Researcher: The target is a transcription factor zinc-finger domain-containing protein from Actinomycetes, possibly just one domain of it: MWLVECPSFWDQGLIRPLVTEHGKVVLMCDSCTAVWRTPSGIDEFDHVEPEAPEWSIGSDTHVRPGTTRWAELADVTSAGWGDLRWRELP

The starting binder is a nanobody: EVQLVESGGGLVQPGGSLRLSCAASGFTFSNYNMSWVRQAPGKGLEWIGRINFFGKADYNPSLKSLVTISRDNSKNTLYLQMNSLRAEDTATYYCARDLYGGGFGGIDADIWGQGTTVTVSS

Predicted starting complex, target first:
Amino acid sequence: MWLVECPSFWDQGLIRPLVTEHGKVVLMCDSCTAVWRTPSGIDEFDHVEPEAPEWSIGSDTHVRPGTTRWAELADVTSAGWGDLRWRELP
Amino acid sequence: EVQLVESGGGLVQPGGSLRLSCAASGFTFSNYNMSWVRQAPGKGLEWIGRINFFGKADYNPSLKSLVTISRDNSKNTLYLQMNSLRAEDTATYYCARDLYGGGFGGIDADIWGQGTTVTVSS
Repeated sequence: MWLVECPSFWDQGLIRPLVTEHGKVVLMCDSCTAVWRTPSGIDEFDHVEPEAPEWSIGSDTHVRPGTTRWAELADVTSAGWGDLRWRELP
Repeated sequence: EVQLVESGGGLVQPGGSLRLSCAASGFTFSNYNMSWVRQAPGKGLEWIGRINFFGKADYNPSLKSLVTISRDNSKNTLYLQMNSLRAEDTATYYCARDLYGGGFGGIDADIWGQGTTVTVSS
């Protein structure tokens, strides 16, 4: 599932909900891996750009490969975002 | 020791195809984005594209129709498929470990391979 196209200059990624190792739901571009903590931050470019090897997004939170999963409807609903216009992957 | 080793270069005829490989060792390959870059004789570096740790690739728009980047995390190997090769594709091709997802900040490669040479000539 995805919300909007990534606003990044260089990619055509989709911003998708991601469940972190601590169970929080964040939003990640599936191409450039930029991360937004909330949907409202996307239009304001309020993102972080995590880097290998830590893949830190701040607040002692990491999005390391293998420790996260793409969220499902139940996850985004529990995060309070169930009413957003989620789209199915192409 | 962290290493990237390209292979698969050589002589190919115009219109031909070639697949380059990049063998990675000494680090957790699946945790990193990877890029391909080339340098034609007497020219500067030209970014070809990158593939993120999810396996999604982004390309230099001028090359997008000619190349495909893929990775096999189980083999610690990055690939570059090139099709419809032209004389101007003659270059040394490098793989690079890219610290960045990239779209907002460009390429940030910390480790480079030694390169493999592709010559497109009749």

Where do they meet?

Modeller: Mostly on target loops. The nanobody's CDR1 lies near target Trp55 and Pro65, CDR2 covers the stretch from target Met28 to Thr33, and CDR3 reaches the acidic target residues Glu49 and Glu51. Numbering runs sequentially along each chain, not by an antibody scheme. Every structure and binding outcome here is predicted, and none is measured. Each design is compared with the reference, the best binder so far.

Researcher: Binder Tyr32 rests on target Ala52, binder Phe53 on target Thr33, Trp55 and Pro65, and binder Asp58 hydrogen-bonds to target Ser31. Combining Y32V, F53K and D58Q would impair recognition. True?

Modeller: True, recognition is predicted to suffer. The model cannot place this variant reliably. Losing two aromatic contacts may be responsible, but the three mutations cannot be separated.

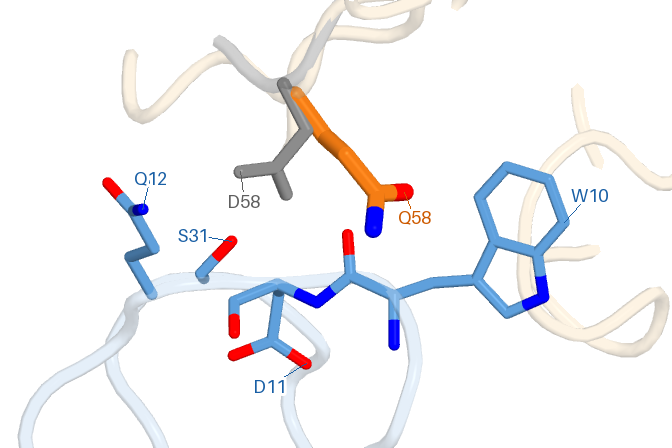
D58Q, overlaid on the earlier pose near target Trp10, Asp11, Gln12 and Ser31, with the old side chain gray, the new one orange and target residues blue. Each close-up shows one of several predicted models, with close polar atoms joined by dashes; a bond that most other predictions lack is treated as absent in the text.

Researcher: Binder Asn31 touches target Pro65 and makes a backbone hydrogen bond to target Trp55. Binder Tyr100 hydrogen-bonds to target Glu49 and leans on Glu51. Would one anticipate weaker binding from N31V with Y100K?

Modeller: No, one would anticipate far better binding, and this becomes the reference. Binder Val31 keeps both contacts and adds target Pro53, as does binder Tyr32. Binder Lys100 retains only target Glu51. Valine plausibly suits the nonpolar proline rings, though this pair cannot assign the credit.

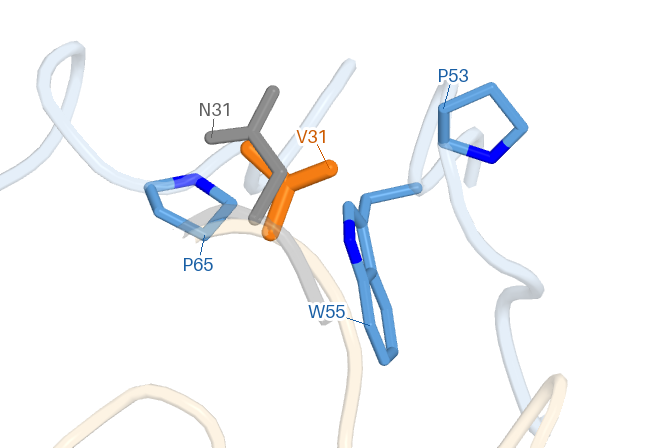
N31V beside target Pro53, Trp55 and Pro65.

Researcher: Binder Phe53 still meets target Thr33, Trp55 and Pro65, binder Asp58 now contacts target Asp11 and Gln12, and binder Leu99 shares a backbone hydrogen bond with target Ala52. What is the effect of F53V, D58L and L99R?

Modeller: Positive, by prediction, and all three carry forward. Binder Val53 keeps target Trp55 and Pro65, binder Leu58 lies against target Trp10 and Asp11, and binder Arg99 keeps the backbone bond while reaching target Glu51. Shedding a negative charge and adding a positive one may suit this acidic surface.

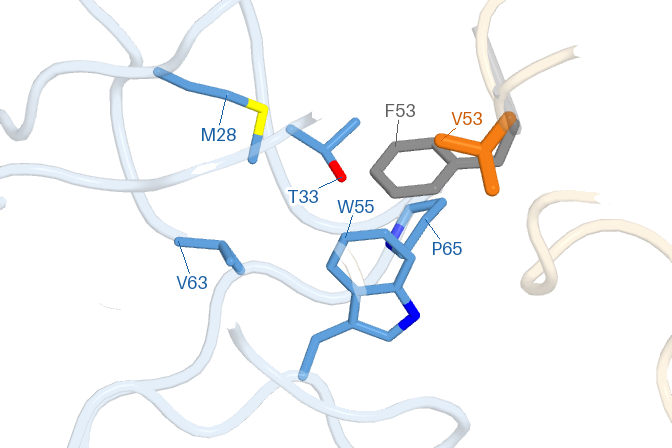
F53V among target Met28, Thr33, Trp55 and Pro65.

Researcher: Binder Val53 sits on target Trp55 and Pro65, and binder Gly101 bonds backbone to backbone with target Pro50. Suppose someone swaps in V53Y and G101F. Is that an upgrade?

Modeller: No, a large predicted downgrade. The tyrosine adds target Thr33, but binder Phe101 lies against target Ser31 and Cys32 and the Pro50 bond disappears. Binder Phe54 also loses target Met28. Either bulky ring could be displacing its neighbours.

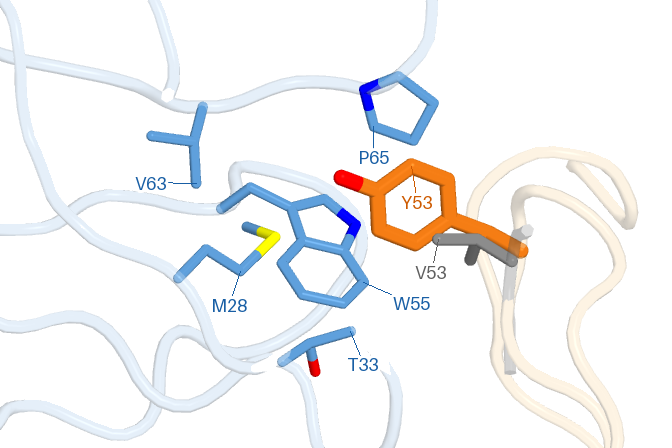
V53Y near target Thr33, Trp55 and Pro65.

Researcher: Binder Val31 touches target Pro53, Arg64 and Pro65, besides its backbone bond to Trp55. Is the reversal V31N expected to increase affinity?

Modeller: No, a decrease is expected. Asparagine adds hydrogen bonds to target Pro53 and Trp55 but gives up the packing. This isolates position 31 and suggests that nonpolar contact is worth more here than extra polar bonds.

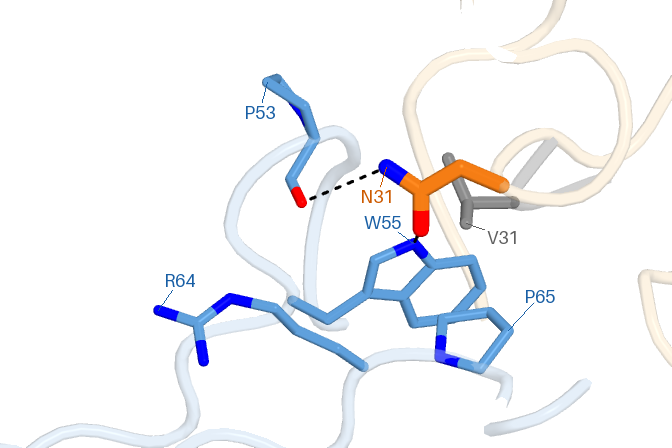
V31N with target Pro53, Trp55, Arg64 and Pro65.

Researcher: Binder Arg50, in CDR2, lies against target Cys32. Would R50K help or hurt?

Modeller: Hurt, and badly, in the prediction, which finds no dependable binding arrangement. Lysine preserves the charge, so arginine's reach or its flat, hydrogen-bonding guanidinium group probably matters.

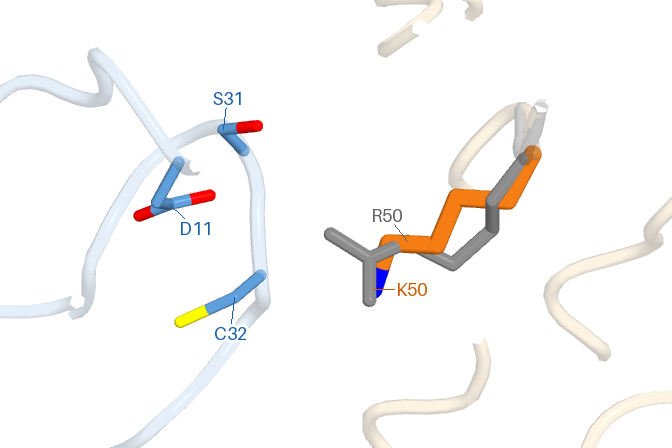
R50K, overlaid on the earlier pose, near target Asp11, Ser31 and Cys32.

Researcher: Binder Leu58, also in CDR2, covers target Trp10 and Asp11. L58E would impair recognition. True?

Modeller: True, severe impairment is predicted, and the pose becomes uncertain. Glutamate would replace a nonpolar contact with a negative charge beside target Asp11, which probably repels it.

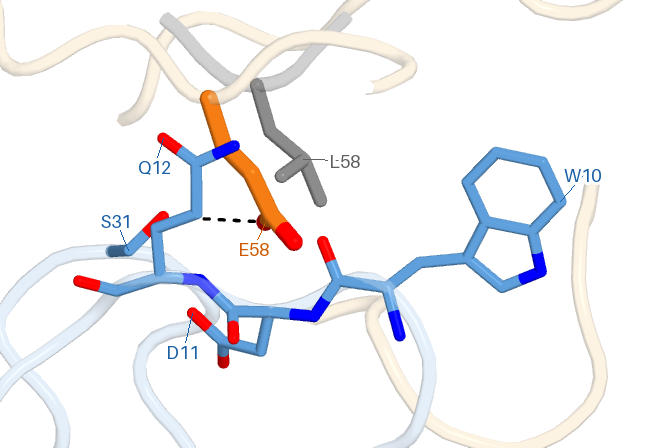
L58E beside target Trp10, Asp11, Gln12 and Ser31.

Researcher: Binder Lys100 touches target Glu51. Would one anticipate that K100Y binds less well than the reference?

Modeller: No, better binding is anticipated, and the restored tyrosine joins the reference. It lies against both target Glu49 and Glu51, so a broad ring seems more useful here than a positive charge. The earlier paired gain therefore probably comes from N31V.

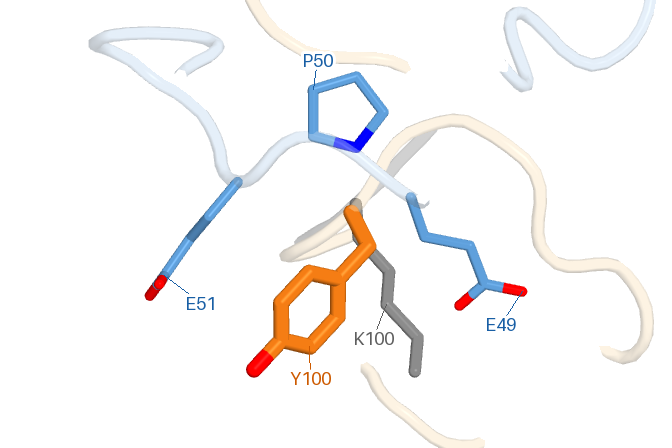
K100Y next to target Glu49, Pro50 and Glu51.

Researcher: With binder Tyr100 on those glutamates and binder Val53 on target Trp55 and Pro65, what is the effect of V53F plus Y100R?

Modeller: Negative, and strongly so in the prediction. The arginine forms a salt bridge with target Glu49 and the phenylalanine adds target Met28 and Thr33. However, the binder shifts, and its Arg99 loses target Glu51. Attractive local contacts may come at the expense of the overall fit.

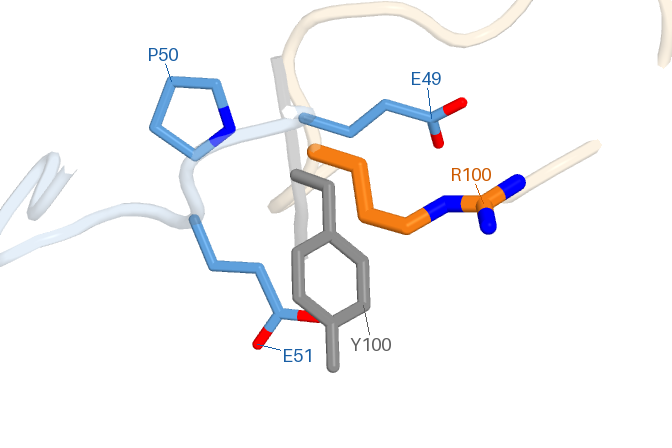
Y100R next to target Glu49, Pro50 and Glu51.

Researcher: Binder Lys56, in CDR2, forms a salt bridge with target Asp30 and touches target Ser31. Would swapping in K56T be an upgrade?

Modeller: No, a steep computed downgrade. Threonine keeps target Ser31, but it is short and neutral, and the missing salt bridge is the likely cause. Binder Pro61 also loses contact with target Trp10.

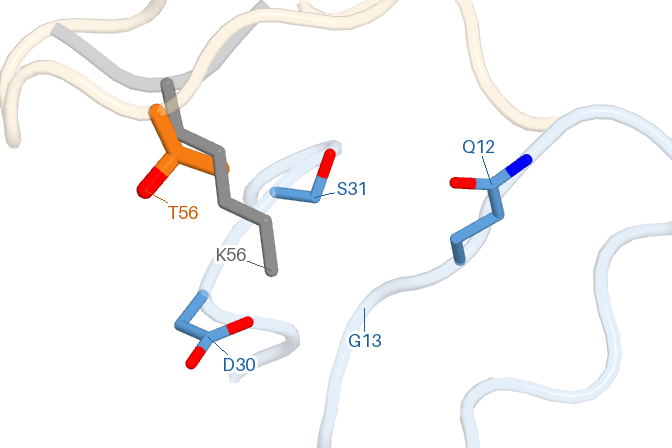
K56T near target Gln12, Gly13, Asp30 and Ser31.

Researcher: The backbone of binder Gly102, in CDR3, hydrogen-bonds to target Cys32 and Thr33. Is G102A expected to raise affinity?

Modeller: No, it is expected to lower it. Alanine loses both bonds and only grazes the target, while binder Tyr100 loses target Glu49. Even a methyl group seems to prevent the backbone's close approach.

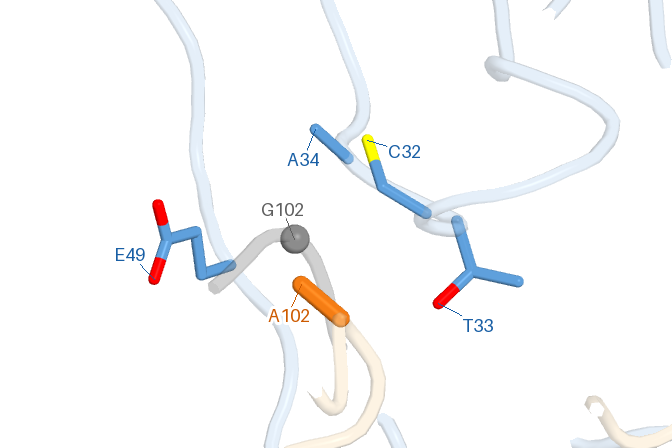
G102A with target Cys32, Thr33, Ala34 and Glu49.

Researcher: Binder Gly101 has that backbone bond to target Pro50. Would G101H alone help or hurt?

Modeller: It is predicted to hurt greatly. Histidine touches target Glu49, but the Pro50 bond goes, as does the one between binder Arg99 and target Ala52. As with phenylalanine, a large side chain here may force the loop out of register.

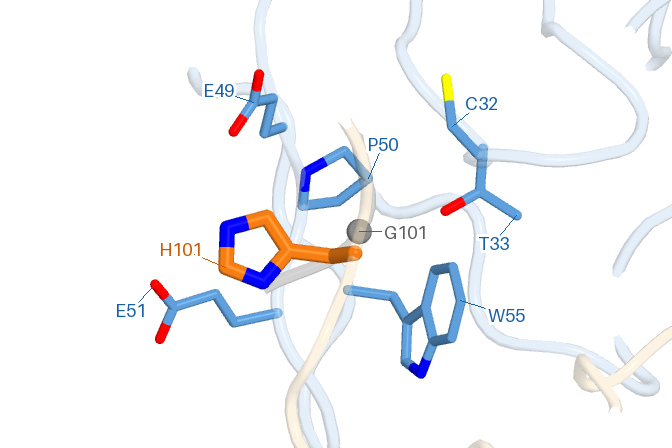
G101H among target Cys32, Glu49, Pro50 and Trp55.

Researcher: Binder Gly103 only brushes target Cys32 and Glu49. G103S would impair recognition. True?

Modeller: True, and the predicted loss is large. Serine makes only glancing contact with target Ser8, Trp10 and Cys32, so the contacts do not explain it. The loop may need a backbone shape that glycine adopts most easily.

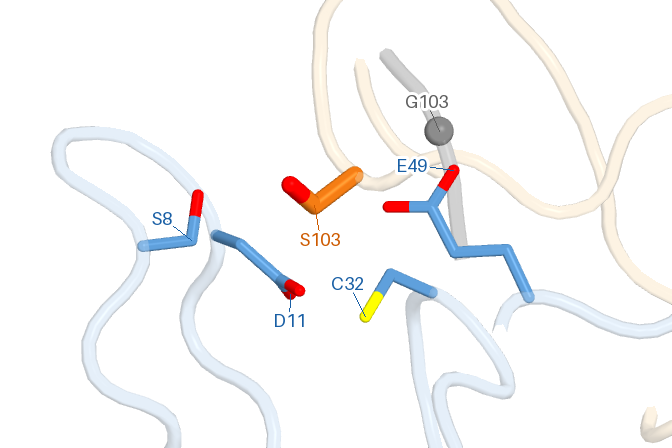
G103S near target Ser8, Asp11, Cys32 and Glu49.

Researcher: Binder Asp98, in CDR3, has no persistent target contact. Would one anticipate weaker binding with D98H?

Modeller: No, stronger binding is anticipated, making this the reference. Histidine has no persistent contact either, but binder Lys56 and Leu58 now engage target Gln12, and binder Arg99 gains another hydrogen bond to target Ala52. The effect looks indirect, perhaps through loop shape or the removal of a negative charge near an acidic target.

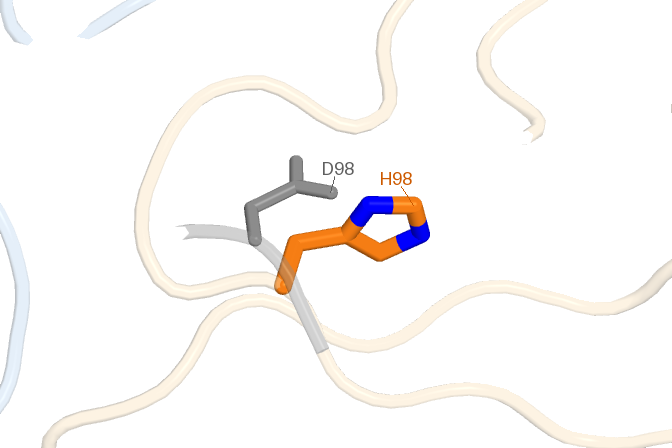
D98H, with no target residue close enough to be drawn.

Researcher: Binder Leu58 now touches target Asp11 and Gln12. Binder Arg99 forms salt bridges with target Glu51 and Glu54, and binder Tyr100 bonds to the target backbone at Cys32 and Ala34 while resting on Glu49 and Pro50. What do L58Y, R99G and Y100A do?

Modeller: Negative, by a wide computed margin. The pose moves, binder Tyr58 keeps only target Asp11, binder Gly99 keeps only its backbone bond, and binder Ala100 scarcely reaches the target. Stripping two CDR3 side chains is a plausible cause, though L58Y may contribute.

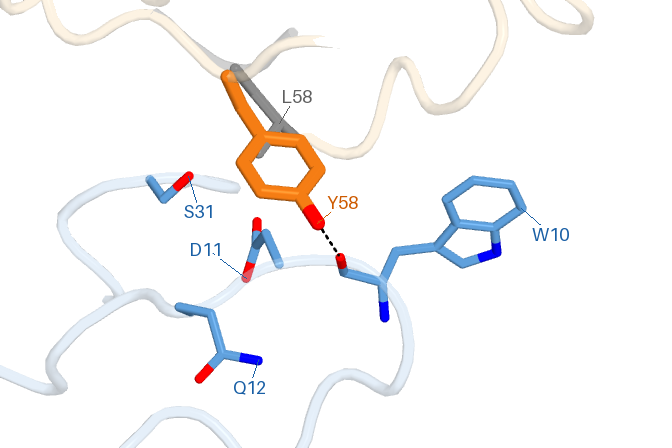
L58Y beside target Trp10, Asp11, Gln12 and Ser31.

Researcher: Binder Tyr32, in CDR1, rests on target Ala52 and Pro53. Suppose someone makes Y32I. An upgrade?

Modeller: No, a major predicted downgrade, without a trustworthy pose. The design containing Y32V lacks one too, which suggests that a branched aliphatic side chain cannot stand in for this flat ring.

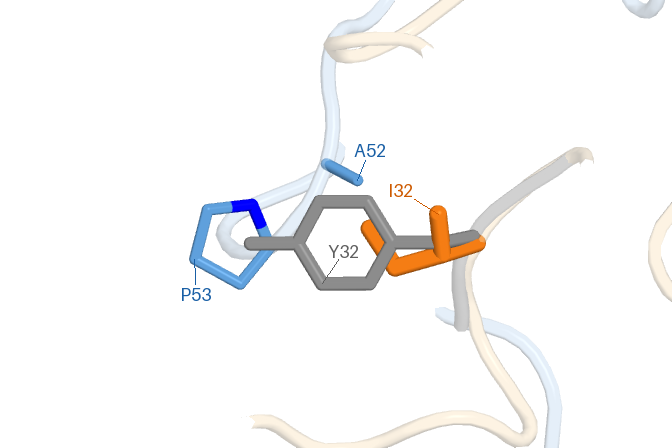
Y32I, overlaid on the earlier pose, by target Ala52 and Pro53.

Researcher: Binder Arg50 now hydrogen-bonds to both the backbone and side chain of target Ser31. Is R50Y expected to increase affinity?

Modeller: No, a decrease is expected. Tyrosine merely skims target Ser31 and Cys32, and both bonds vanish. Together with the lysine result, this points to a need for arginine's particular hydrogen-bonding geometry.

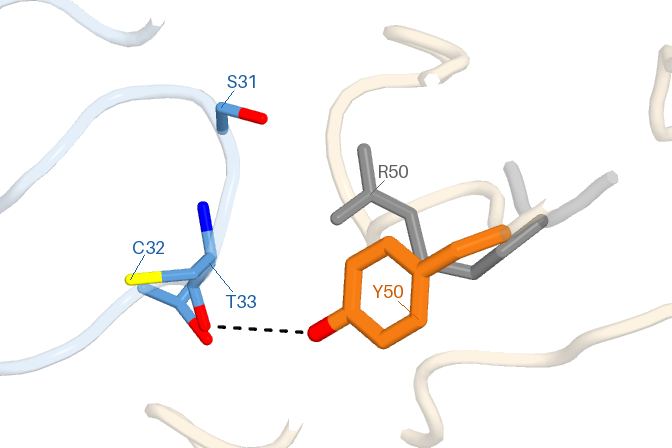
R50Y near target Ser31, Cys32 and Thr33.

Researcher: Binder Arg99 pairs with target Glu51 and Glu54 and bonds to target Ala52. Would R99D help or hurt?

Modeller: Hurt considerably, according to the model, which settles on no reliable complex. Aspartate cannot make those salt bridges and would probably be repelled by both glutamates.

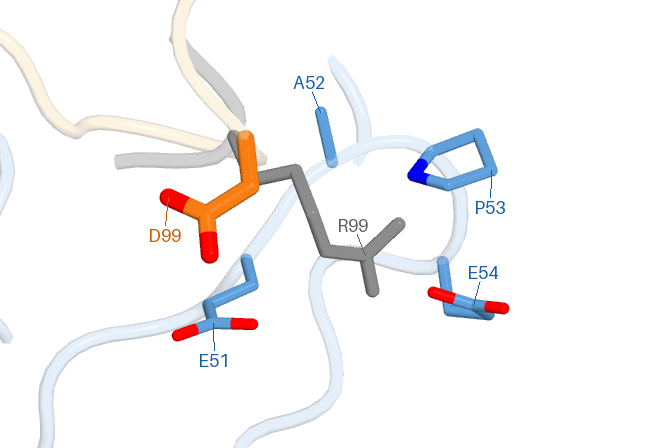
R99D, overlaid on the earlier pose, near target Glu51, Ala52, Pro53 and Glu54.

Researcher: Binder Phe54, in CDR2, nestles against target Met28, Asp30, Thr33 and Trp70. F54Y would impair recognition. True?

Modeller: True, weaker recognition is predicted. Tyrosine keeps three of those contacts but loses target Asp30, and binder Arg99 loses its salt bridge with target Glu54. The added hydroxyl may fit poorly in this largely nonpolar patch and nudge the binder aside.

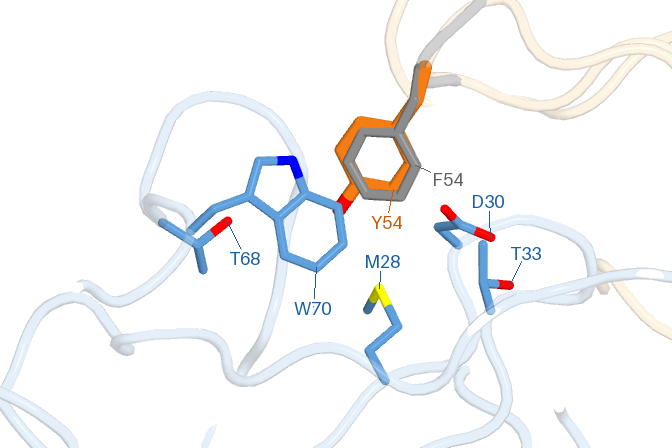
F54Y among target Met28, Asp30, Thr33 and Trp70.

Researcher: Which design comes out best overall?

Modeller: The one carrying N31V, F53V, D58L, D98H and L99R. It has a confidently modelled interface and is predicted to bind far better than the start: EVQLVESGGGLVQPGGSLRLSCAASGFTFSVYNMSWVRQAPGKGLEWIGRINVFGKALYNPSLKSLVTISRDNSKNTLYLQMNSLRAEDTATYYCARHRYGGGFGGIDADIWGQGTTVTVSS

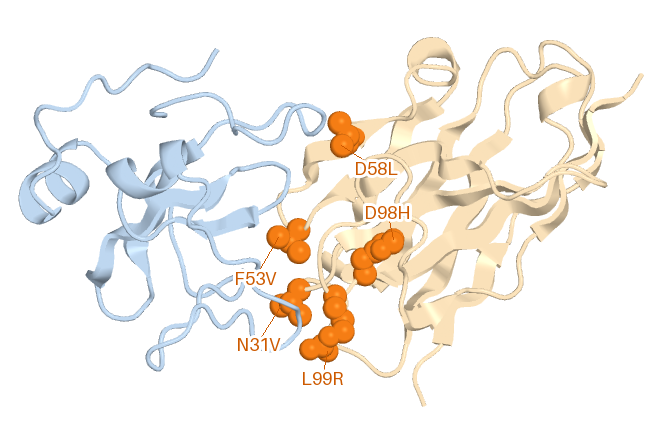
The whole final complex, with the target pale blue, the binder pale orange and side chains that differ from the start as orange spheres.

Researcher: What does this target want from a binder?

Modeller: The predictions favor positive charge in specific places: binder Lys56 against target Asp30, and binder Arg99 against target Glu51 and Glu54. Charge alone is not enough. Binder position 50 prefers arginine, which bonds to target Ser31, and position 100 prefers tyrosine to lysine despite its acidic surroundings.

They also favor closely fitted nonpolar contacts: binder Val31 and Tyr32 around target Pro53, binder Phe54 on target Met28 and Trp70, and binder Leu58 along target Asp11 and Gln12. Valine appears to suit binder position 53, although no design changes it alone. Histidine does better than aspartate at binder position 98, apparently indirectly.

The predictions argue against acidic residues at binder positions 58 and 99, against removing the ring at 32, and against adding a hydroxyl at 54. They also favor leaving binder glycines 101 to 103 alone, since every design that adds a side chain there is predicted to bind less well.